Substitutions in a minibinder against a Fagaceae RNase H domain

The binder covers a patch where a helix rich in charged residues runs beside the hydrophobic side chains of neighbouring strands. The patch belongs to an RNase H type-1 domain-containing protein from Fagaceae, the beech family. The structures and the effect of every substitution are inferred from computational prediction, with nothing measured.

Target sequence: MQNWKPPTGQLYKLNFDAATFENGSGIGAVIRNAAEEVMVALSARGAVVVDSEEAEALACRKALEFAIDAGFSELIVEGDNAMVIKAVSSSSPNWSRLGVIYDDIGCLAAGLRYVVFNCIRRSANSVAHSLAHYATVLDEKIVWLEDSPPPARDALYFDSFVING

Starting design, 75 residues: MSEEIFEELKKEAKEELRASIEEMKKQGASEQKIRRVKIVVLSKYGDLLDRKDRAEFKRIMRKILDEIIEEALRQ

Backbone model:
């Protein structure tokens, strides 16, 4: 079982995840600092997708846009889909059916002062997971500013308990 | 996207930002939280546009919204 760890120093950690459901997808993203404080969080509906790789790639793209909009330029980005993390970490052009999405992610990442992409297990990504699944009940996206999102309360408790407990 | 639509979205985004800042000040929000409120406005109005126009809108609006925020914080 892998546990979420806060970033070191002045870096921020961006966790993202996706969920798929009948008429769409859900996107979850959260940015936390070294003190484990939520800086911003997002829960949003996404497009209808073919598979989990597409959902996760779209969530990654949205999460990066969200982080850039919020003014973050130095990020550790964590997701739990190994294919997506491998694709976004590659310096080579992606010729798959999702290549446009991966190209967009590359362009967004190139605008950051510092970025790394790490693949993590679902157990280290439960805050983002909770936010992605919450999107199923949303008509409009929700953004939380310096506030603990209620849909991820248990996941935030779990991450903090493991670190401090 | 026509220039008229772009200018109307710009005007509405600025008005919404100012209203949001006013409400946040009433609630005692920190200056840092107020500076981040542009993400809500950029996201809301950007979502009305396709990806190409959205990126251009956000690029133009970011500086404008930052200027409004900083002016509001000086008051």
């Amino acid at each position: 079982m892998q546990n979420w760890k806060p970033p070191t120093g002045q870096l921020y950690k961006l966790n993202f995840d996706a969920a798929t459901f009948e008429n769409g997808s859900g996107i979850g993203a959260v940015i936390r600092n070294a003190a484990e404080e939520v800086m911003v969080a997002l829960s949003a509906r996404g497009a209808v997708v073919v598979d989990s790789e597409e959902a996760e790639a779209l969530a990654c793209r949205k999460a990066l846009e969200f982080a850039i909009d919020a003014g973050f330029s130095e990020l550790i980005v964590e997701g739990d889909n190994a294919m997506v993390i491998k694709a976004v970490s590659s310096s080579s052009p992606n010729w798959s059916r999702l290549g446009v999405i991966y190209d967009d992610i590359g362009c967004l990442a190139a605008g950051l002062r510092y970025v790394v992409f790490n693949c993590i297990r679902r157990s280290a990504n439960s805050v983002a997971h909770s936010l992605a699944h919450y999107a199923t009940v949303l008509d409009e996206k929700i953004v939380w500013l310096e506030d603990s999102p209620p849909p991820a309360r248990d996941a935030l408790y779990f991450d903090s308990f493991v670190i401090n407990g | 996207m026509s220039e008229e639509i772009f200018e109307e979205l710009k005007k509405e985004a600025k008005e919404e930002l100012r209203a949001s800042i006013e409400e946040m000040k009433k609630q005692g929000a920190s200056e840092q939280k107020i500076r981040r409120v542009k993400i809500v406005v950029l996201s809301k109005y950007g979502d009305l546009l396709d990806r190409k126009d959205r990126a251009e809108f956000k690029r133009i609006m970011r500086k404008i919204l930052d200027e409004i925020i900083e002016e509001a914080l000086r008051q």

At the start, the binder's second helix lies across target Phe66, Ala70, Phe72, Val143 and Leu145, with polar contacts to target Glu146 at one end and Lys62 and Lys141 at the other. Its third helix offers basic side chains to target Glu65 and Asp69. Each step modifies the incumbent, the best design so far, and is compared with it.

Step 1 changes isoleucine 39 to alanine, which is predicted to strengthen binding greatly. Isoleucine rests against target Phe66, Asp69 and Ala70, whereas alanine keeps Asp69 and Ala70. A methyl group may let the helix seat more comfortably here. Elsewhere, binder Arg51 leaves target Arg61 and Glu65 for Asp104, and target Glu146 trades a salt bridge with binder Arg36 for a hydrogen bond to the backbone of binder Lys33. Ala39 is carried forward.

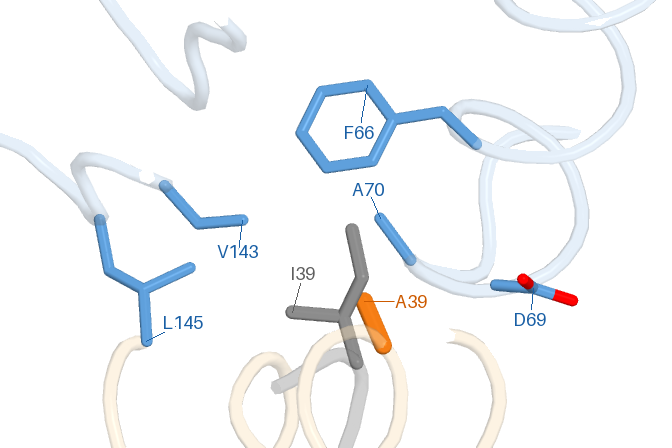
Isoleucine 39 to alanine, with the old side chain gray, the new one orange, and target Phe66, Asp69, Ala70, Val143 and Leu145 blue. In every panel, a dashed line is a polar contact in that particular model; the description keeps to bonds found in a majority of the models.

Step 2 changes lysine 33 to phenylalanine, arginine 36 to lysine, alanine 39 to glutamate and arginine 51 to methionine. The variant scores far below the incumbent and is dropped. It cannot be placed reliably on the target, so its contacts are unknown. A glutamate beside target Asp69 could be repelled, but no single substitution can be blamed.

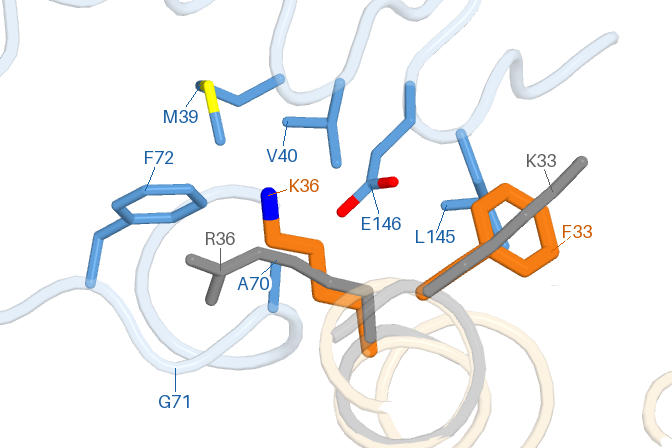
Lysine 33 to phenylalanine and arginine 36 to lysine, laid onto the earlier design's pose near target Phe72, Leu145 and Glu146.

Step 3 takes lysine 33 to leucine, leucine 42 to alanine, aspartate 47 to valine and lysine 58 to arginine, and the modelled interaction gets much weaker. Binder Val47 cannot make the aspartate's salt bridges to target Lys62 and Lys141, Ala42 only grazes target Asp69, and hydrogen bonds to target Glu146 disappear. Binder Arg58 still pairs with Asp69. The polar losses may matter, though the substitutions are not separated. None is kept.

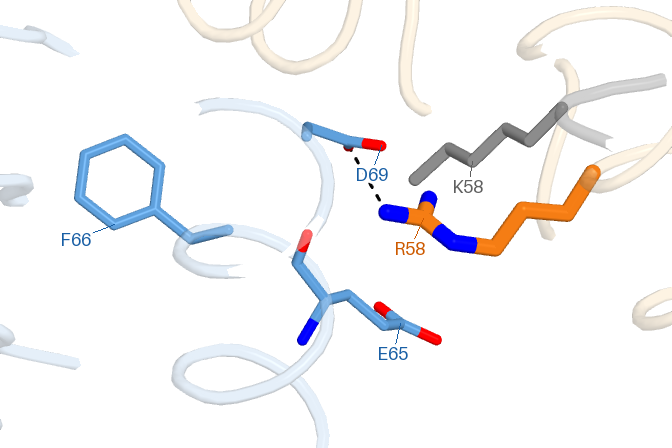
Lysine 58 to arginine beside target Glu65, Phe66 and Asp69.

Step 4, valine 40 to alanine, leaves predicted binding about the same. The smaller side chain keeps target Val143 and loses Leu145, suggesting that the latter contact contributes little. The binder retains Val40.

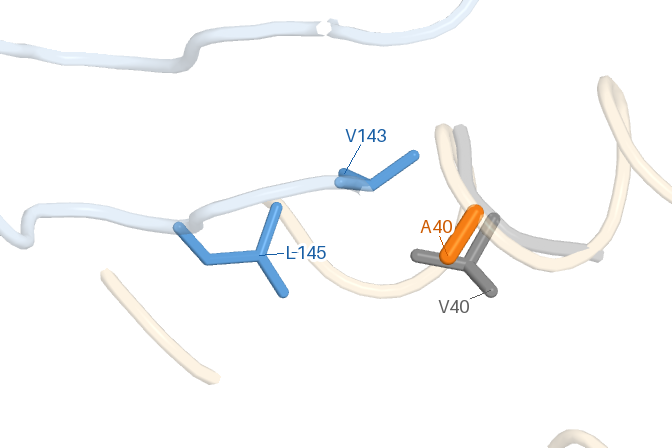
Valine 40 to alanine beside target Val143 and Leu145.

Step 5 changes lysine 33 to tryptophan, valine 37 to asparagine, serine 43 to aspartate and aspartate 47 to glutamate. Together they are expected to reduce affinity sharply. Both new acids pair with target Lys62 and Lys141, but binder Gln32 and position 33 lose target Glu146, and binder Arg54 loses its salt bridge to target Glu65. Polar Asn37 also sits against hydrophobic target Leu145. The added charge pairing apparently fails to compensate, and the incumbent stays.

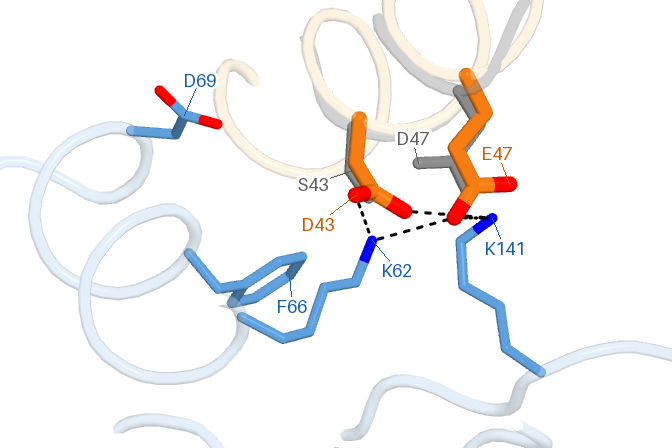
Serine 43 to aspartate and aspartate 47 to glutamate near target Lys62, Phe66 and Lys141.

Step 6, alanine 39 to leucine, underperforms in silico. Leucine reaches beyond target Asp69 and Ala70 to the target's Val40, Phe66 and Val143. Binder Arg51 returns to its starting partners, hinting that leucine, like isoleucine, props the binder in a less favourable position despite touching more surface. Alanine stays.

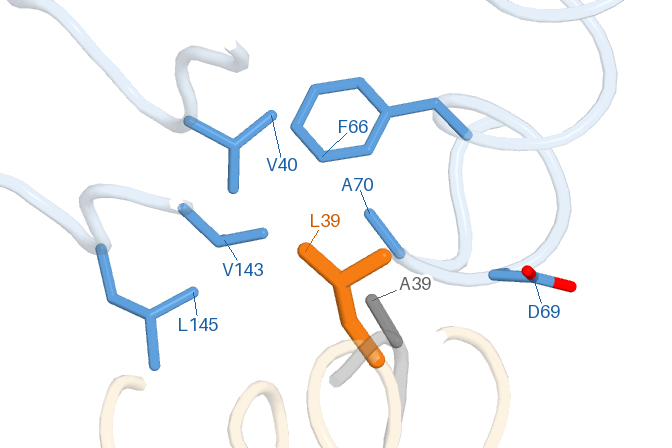
Alanine 39 to leucine among target Val40, Phe66, Asp69, Ala70 and Val143.

Step 7 changes leucine 42 to isoleucine and is predicted to weaken binding. Either isomer lies against target Asp69, but binder Gln32 loses target Glu146 and binder Arg54 loses target Glu65. Branching closer to the backbone may shift the helix enough to disturb these distant contacts. Leucine is retained.

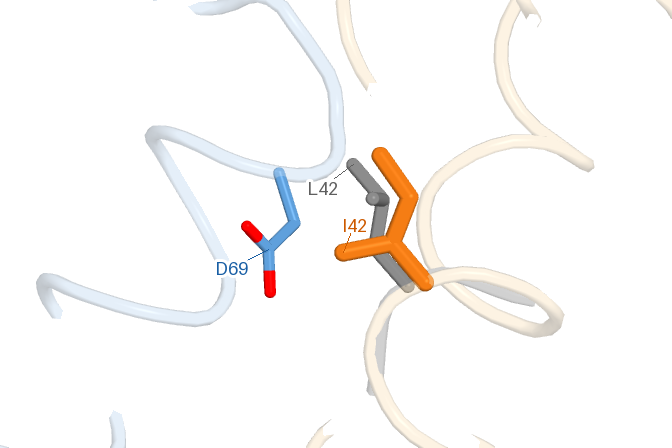
Leucine 42 to isoleucine beside target Asp69.

Step 8 combines lysine 38 to glutamine, valine 40 to threonine, arginine 51 to tyrosine and lysine 58 to glutamine, and scores far below the incumbent. Binder Tyr51 lies against target Arg61 and Asp104 without the former salt bridge, Gln58 reduces a salt bridge with target Asp69 to a hydrogen bond, and Thr40 scarcely reaches target Val143 and Leu145. Removing positive charge opposite an acidic surface is a plausible shared cause. The set is discarded.

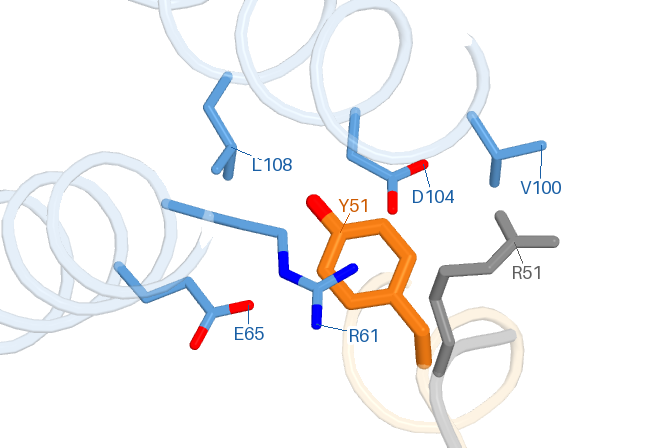
Arginine 51 to tyrosine near target Arg61, Glu65, Asp104 and Leu108.

Step 9 changes alanine 39 to histidine, and the modelled interaction gets much weaker. Histidine adds hydrogen bonds to the backbone of target Asp69 and Ala70, yet binder Ser30 and Lys33 lose theirs to target Glu146. As with isoleucine and leucine, bulk here seems to cost more than its local contacts return. Alanine again stays.

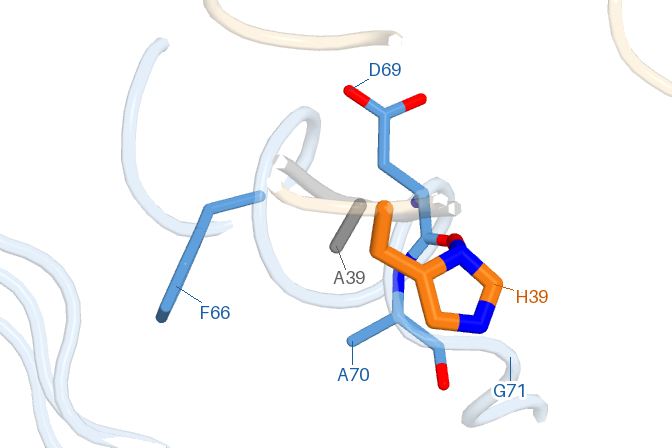
Alanine 39 to histidine beside target Phe66, Asp69, Ala70 and Gly71.

Step 10, arginine 36 to methionine, is expected to enhance affinity. Arginine touches target Val40 and Phe72 and hydrogen-bonds to the Ala70 backbone. Methionine instead nestles among target Met39, Ala70, Phe72, Leu145 and Glu146, a largely hydrophobic site that probably suits a flexible, uncharged chain. Binder Ala39 and Ser43 also gain contact with target Phe66, although some hydrogen bonding to Glu146 is lost. Met36 joins the incumbent.

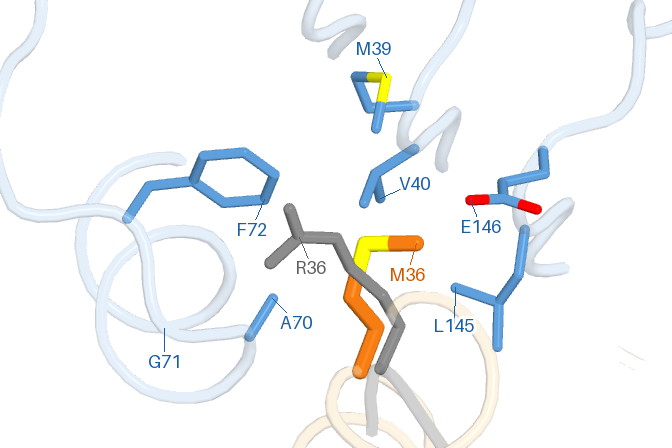
Arginine 36 to methionine among target Met39, Ala70, Phe72, Leu145 and Glu146.

Step 11, alanine 55 to glutamine, scores about level with the incumbent. Alanine has no consistent target contact and glutamine only brushes target Asp104, so the interface hardly changes. The substitution is not kept.

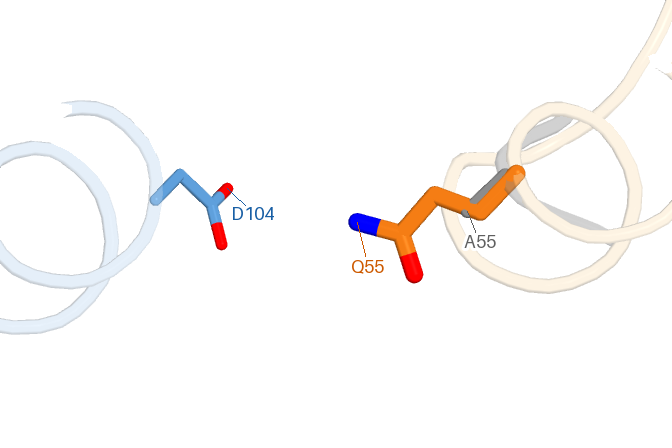
Alanine 55 to glutamine near target Asp104.

Step 12 takes valine 40 to tryptophan, serine 43 to glutamine, lysine 58 to asparagine and arginine 62 to lysine. The variant underperforms badly in silico and is dropped. No dependable bound arrangement emerges, so contacts cannot explain the result. Crowding near target Val143 and poorer charge pairing with target Asp69 are only possibilities.

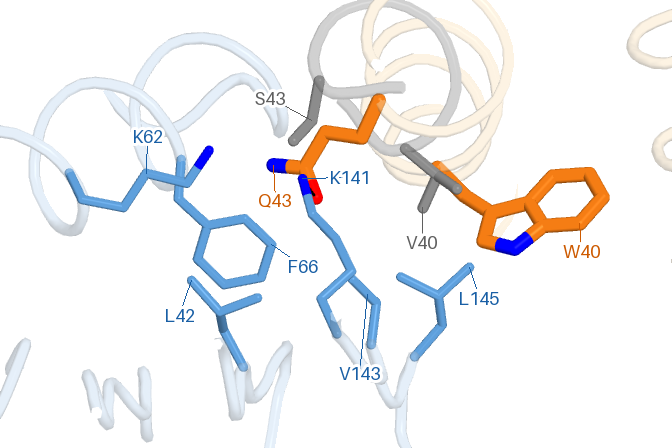
Serine 43 to glutamine and valine 40 to tryptophan near target Phe66, Lys141, Val143 and Leu145.

Step 13 changes serine 30 to threonine, with essentially no effect on predicted binding. This loop position hydrogen-bonds to target Glu146 with either residue, and threonine's extra packing against it brings no evident benefit. Serine remains.

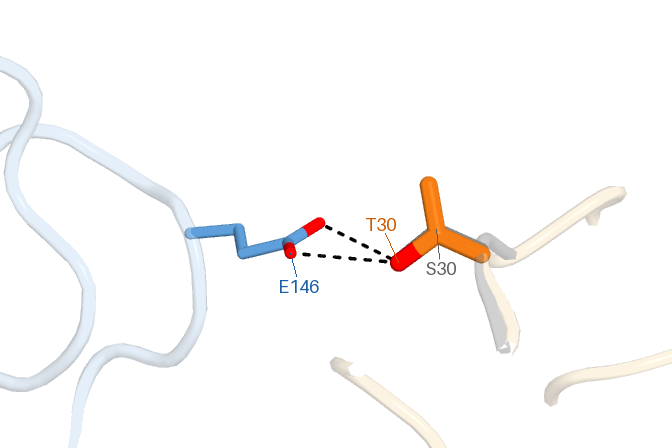
Serine 30 to threonine beside target Glu146.

Step 14 combines glutamate 8 to lysine, glutamate 15 to valine, valine 41 to isoleucine and arginine 51 to phenylalanine, and outperforms the incumbent in silico. Of these positions, only 51 consistently touches the target. Arginine there pairs with target Asp104 but sits near the like charge of target Arg61. Phenylalanine lies against target Arg61, Glu65, Asp104 and Leu108, plausibly replacing that repulsion with packing on their nonpolar portions. The other substitutions could act through the binder's fold or overall charge, so credit belongs to the set. All four are carried forward.

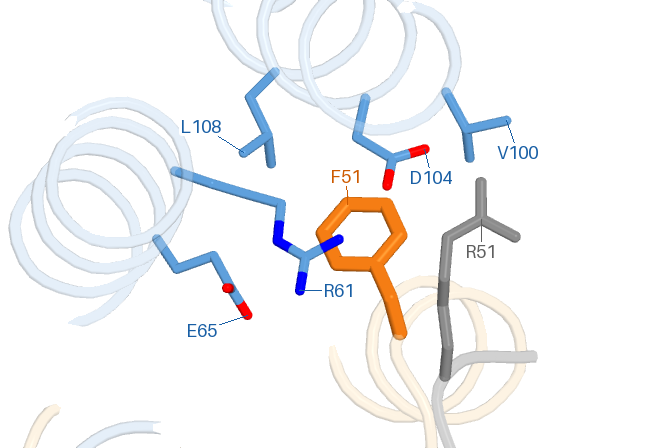
Arginine 51 to phenylalanine among target Arg61, Glu65, Asp104 and Leu108.

Step 15, phenylalanine 51 to tyrosine, leaves the modelled interaction about as strong. The ring keeps target Arg61, Glu65 and Asp104 while losing Leu108. Either aromatic seems acceptable, which suggests that tyrosine alone does not explain step 8, although the background differs. Phenylalanine stays.

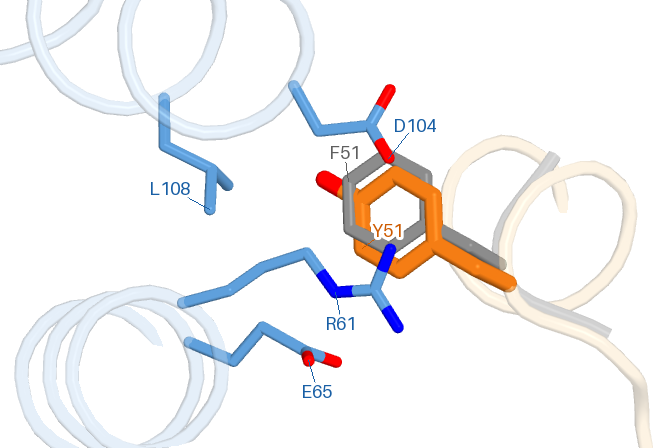
Phenylalanine 51 to tyrosine among target Arg61, Glu65, Asp104 and Leu108.

Step 16 changes lysine 38 to arginine, and expected affinity holds steady. Lysine rests on target Asp69, while arginine hydrogen-bonds to the backbone of target Ile68 and Asp69. Such bonds may do little more than replace those made with water. Lysine is retained.

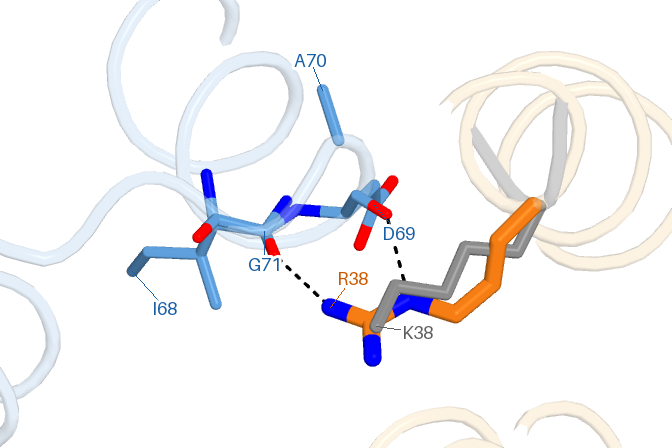
Lysine 38 to arginine beside target Ile68, Asp69, Ala70 and Gly71.

Step 17 repeats alanine 55 to glutamine on the present incumbent and scores about the same as that design. Glutamine now hydrogen-bonds to target Glu65, where alanine makes no lasting contact. Ordering a flexible side chain may offset the gain, and alanine stays.

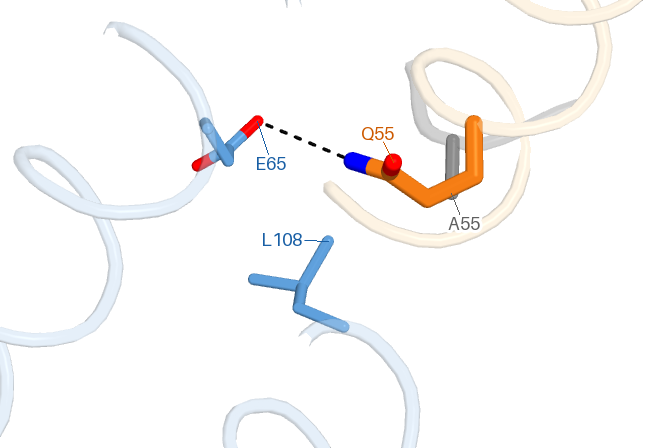
Alanine 55 to glutamine near target Glu65 and Leu108.

Step 18, glutamate 22 to lysine, is predicted to leave binding essentially unchanged. Neither residue at this first-helix position engages the target, which probably explains why the charge reversal is tolerated. It is not adopted.

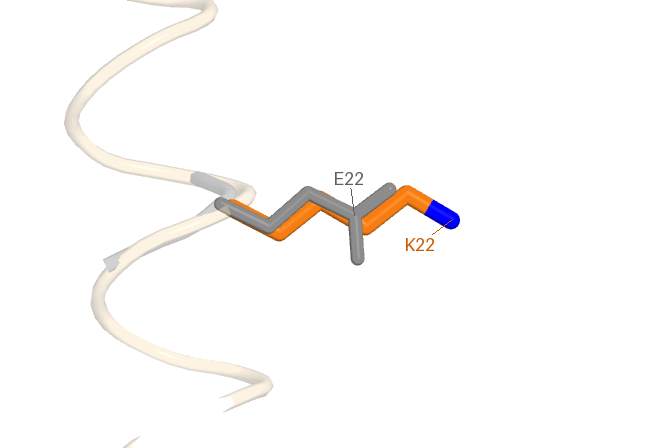
Glutamate 22 to lysine, with no target residue near enough to be drawn.

Step 19 changes lysine 38 to arginine, valine 40 to tyrosine, lysine 44 to phenylalanine and phenylalanine 51 to leucine, which together are predicted to weaken binding. Binder Leu51 only skims the site that the ring covers. Binder Tyr40 touches target Val143 as valine does, Phe44 hardly reaches the target, and Arg38 repeats the hydrogen bonds that make no difference in step 16. Lost packing at position 51 is a reasonable suspect but is not isolated. The incumbent stands.

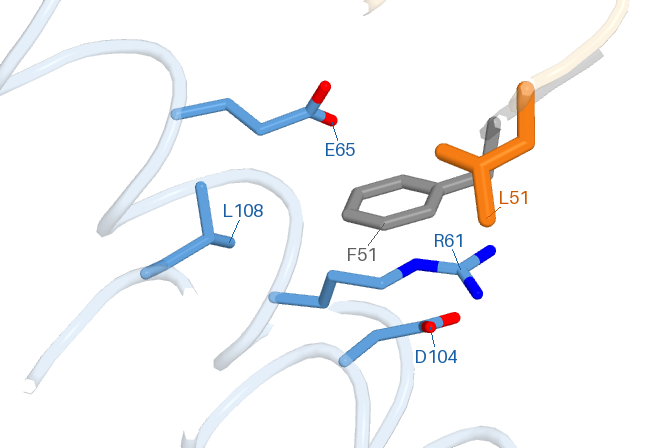
Phenylalanine 51 to leucine near target Arg61, Glu65, Asp104 and Leu108.

The best design is the one from step 14, carrying Lys8, Val15, Met36, Ala39, Ile41 and Phe51. It scores far above the starting design, and its interface is predicted with confidence.

Final design: MSEEIFEKLKKEAKVELRASIEEMKKQGASEQKIRMVKAVILSKYGDLLDFKDRAEFKRIMRKILDEIIEEALRQ

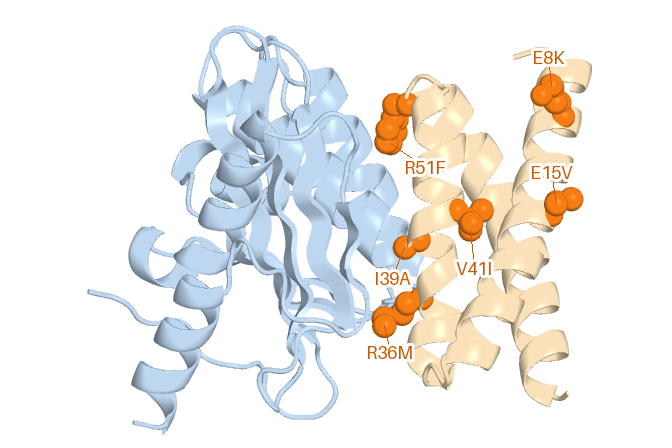
The whole final complex, with the target pale blue, the binder pale orange and side chains that differ from the start as orange spheres.

Against this target, the predictions favour a closely seated second helix with a nonpolar centre. The clearest preferences are alanine at binder position 39, facing target Phe66, Asp69 and Ala70, and methionine over arginine at 36, beside target Met39 and Phe72. Leucine is preferred to isoleucine at 42. Valines at 37 and 40 cover target Leu145 and Val143, with alanine tolerated at 40. On the third helix, an aromatic ring at 51 appears to suit the surface between target Arg61 and Asp104, although its advantage is seen only alongside other substitutions.

Around that centre, the favoured designs keep a hydroxyl at binder position 30 for target Glu146, Ser43 for target Lys141, an acid at 47 for target Lys62 and Lys141, and basic residues at 54, 58 and 62 for target Glu65 and Asp69. The individual worth of these contacts is not established. The predictions argue against bulk at position 39 and against removing several salt bridges at once, and they show no reward for extra hydrogen bonds from positions 38 or 55.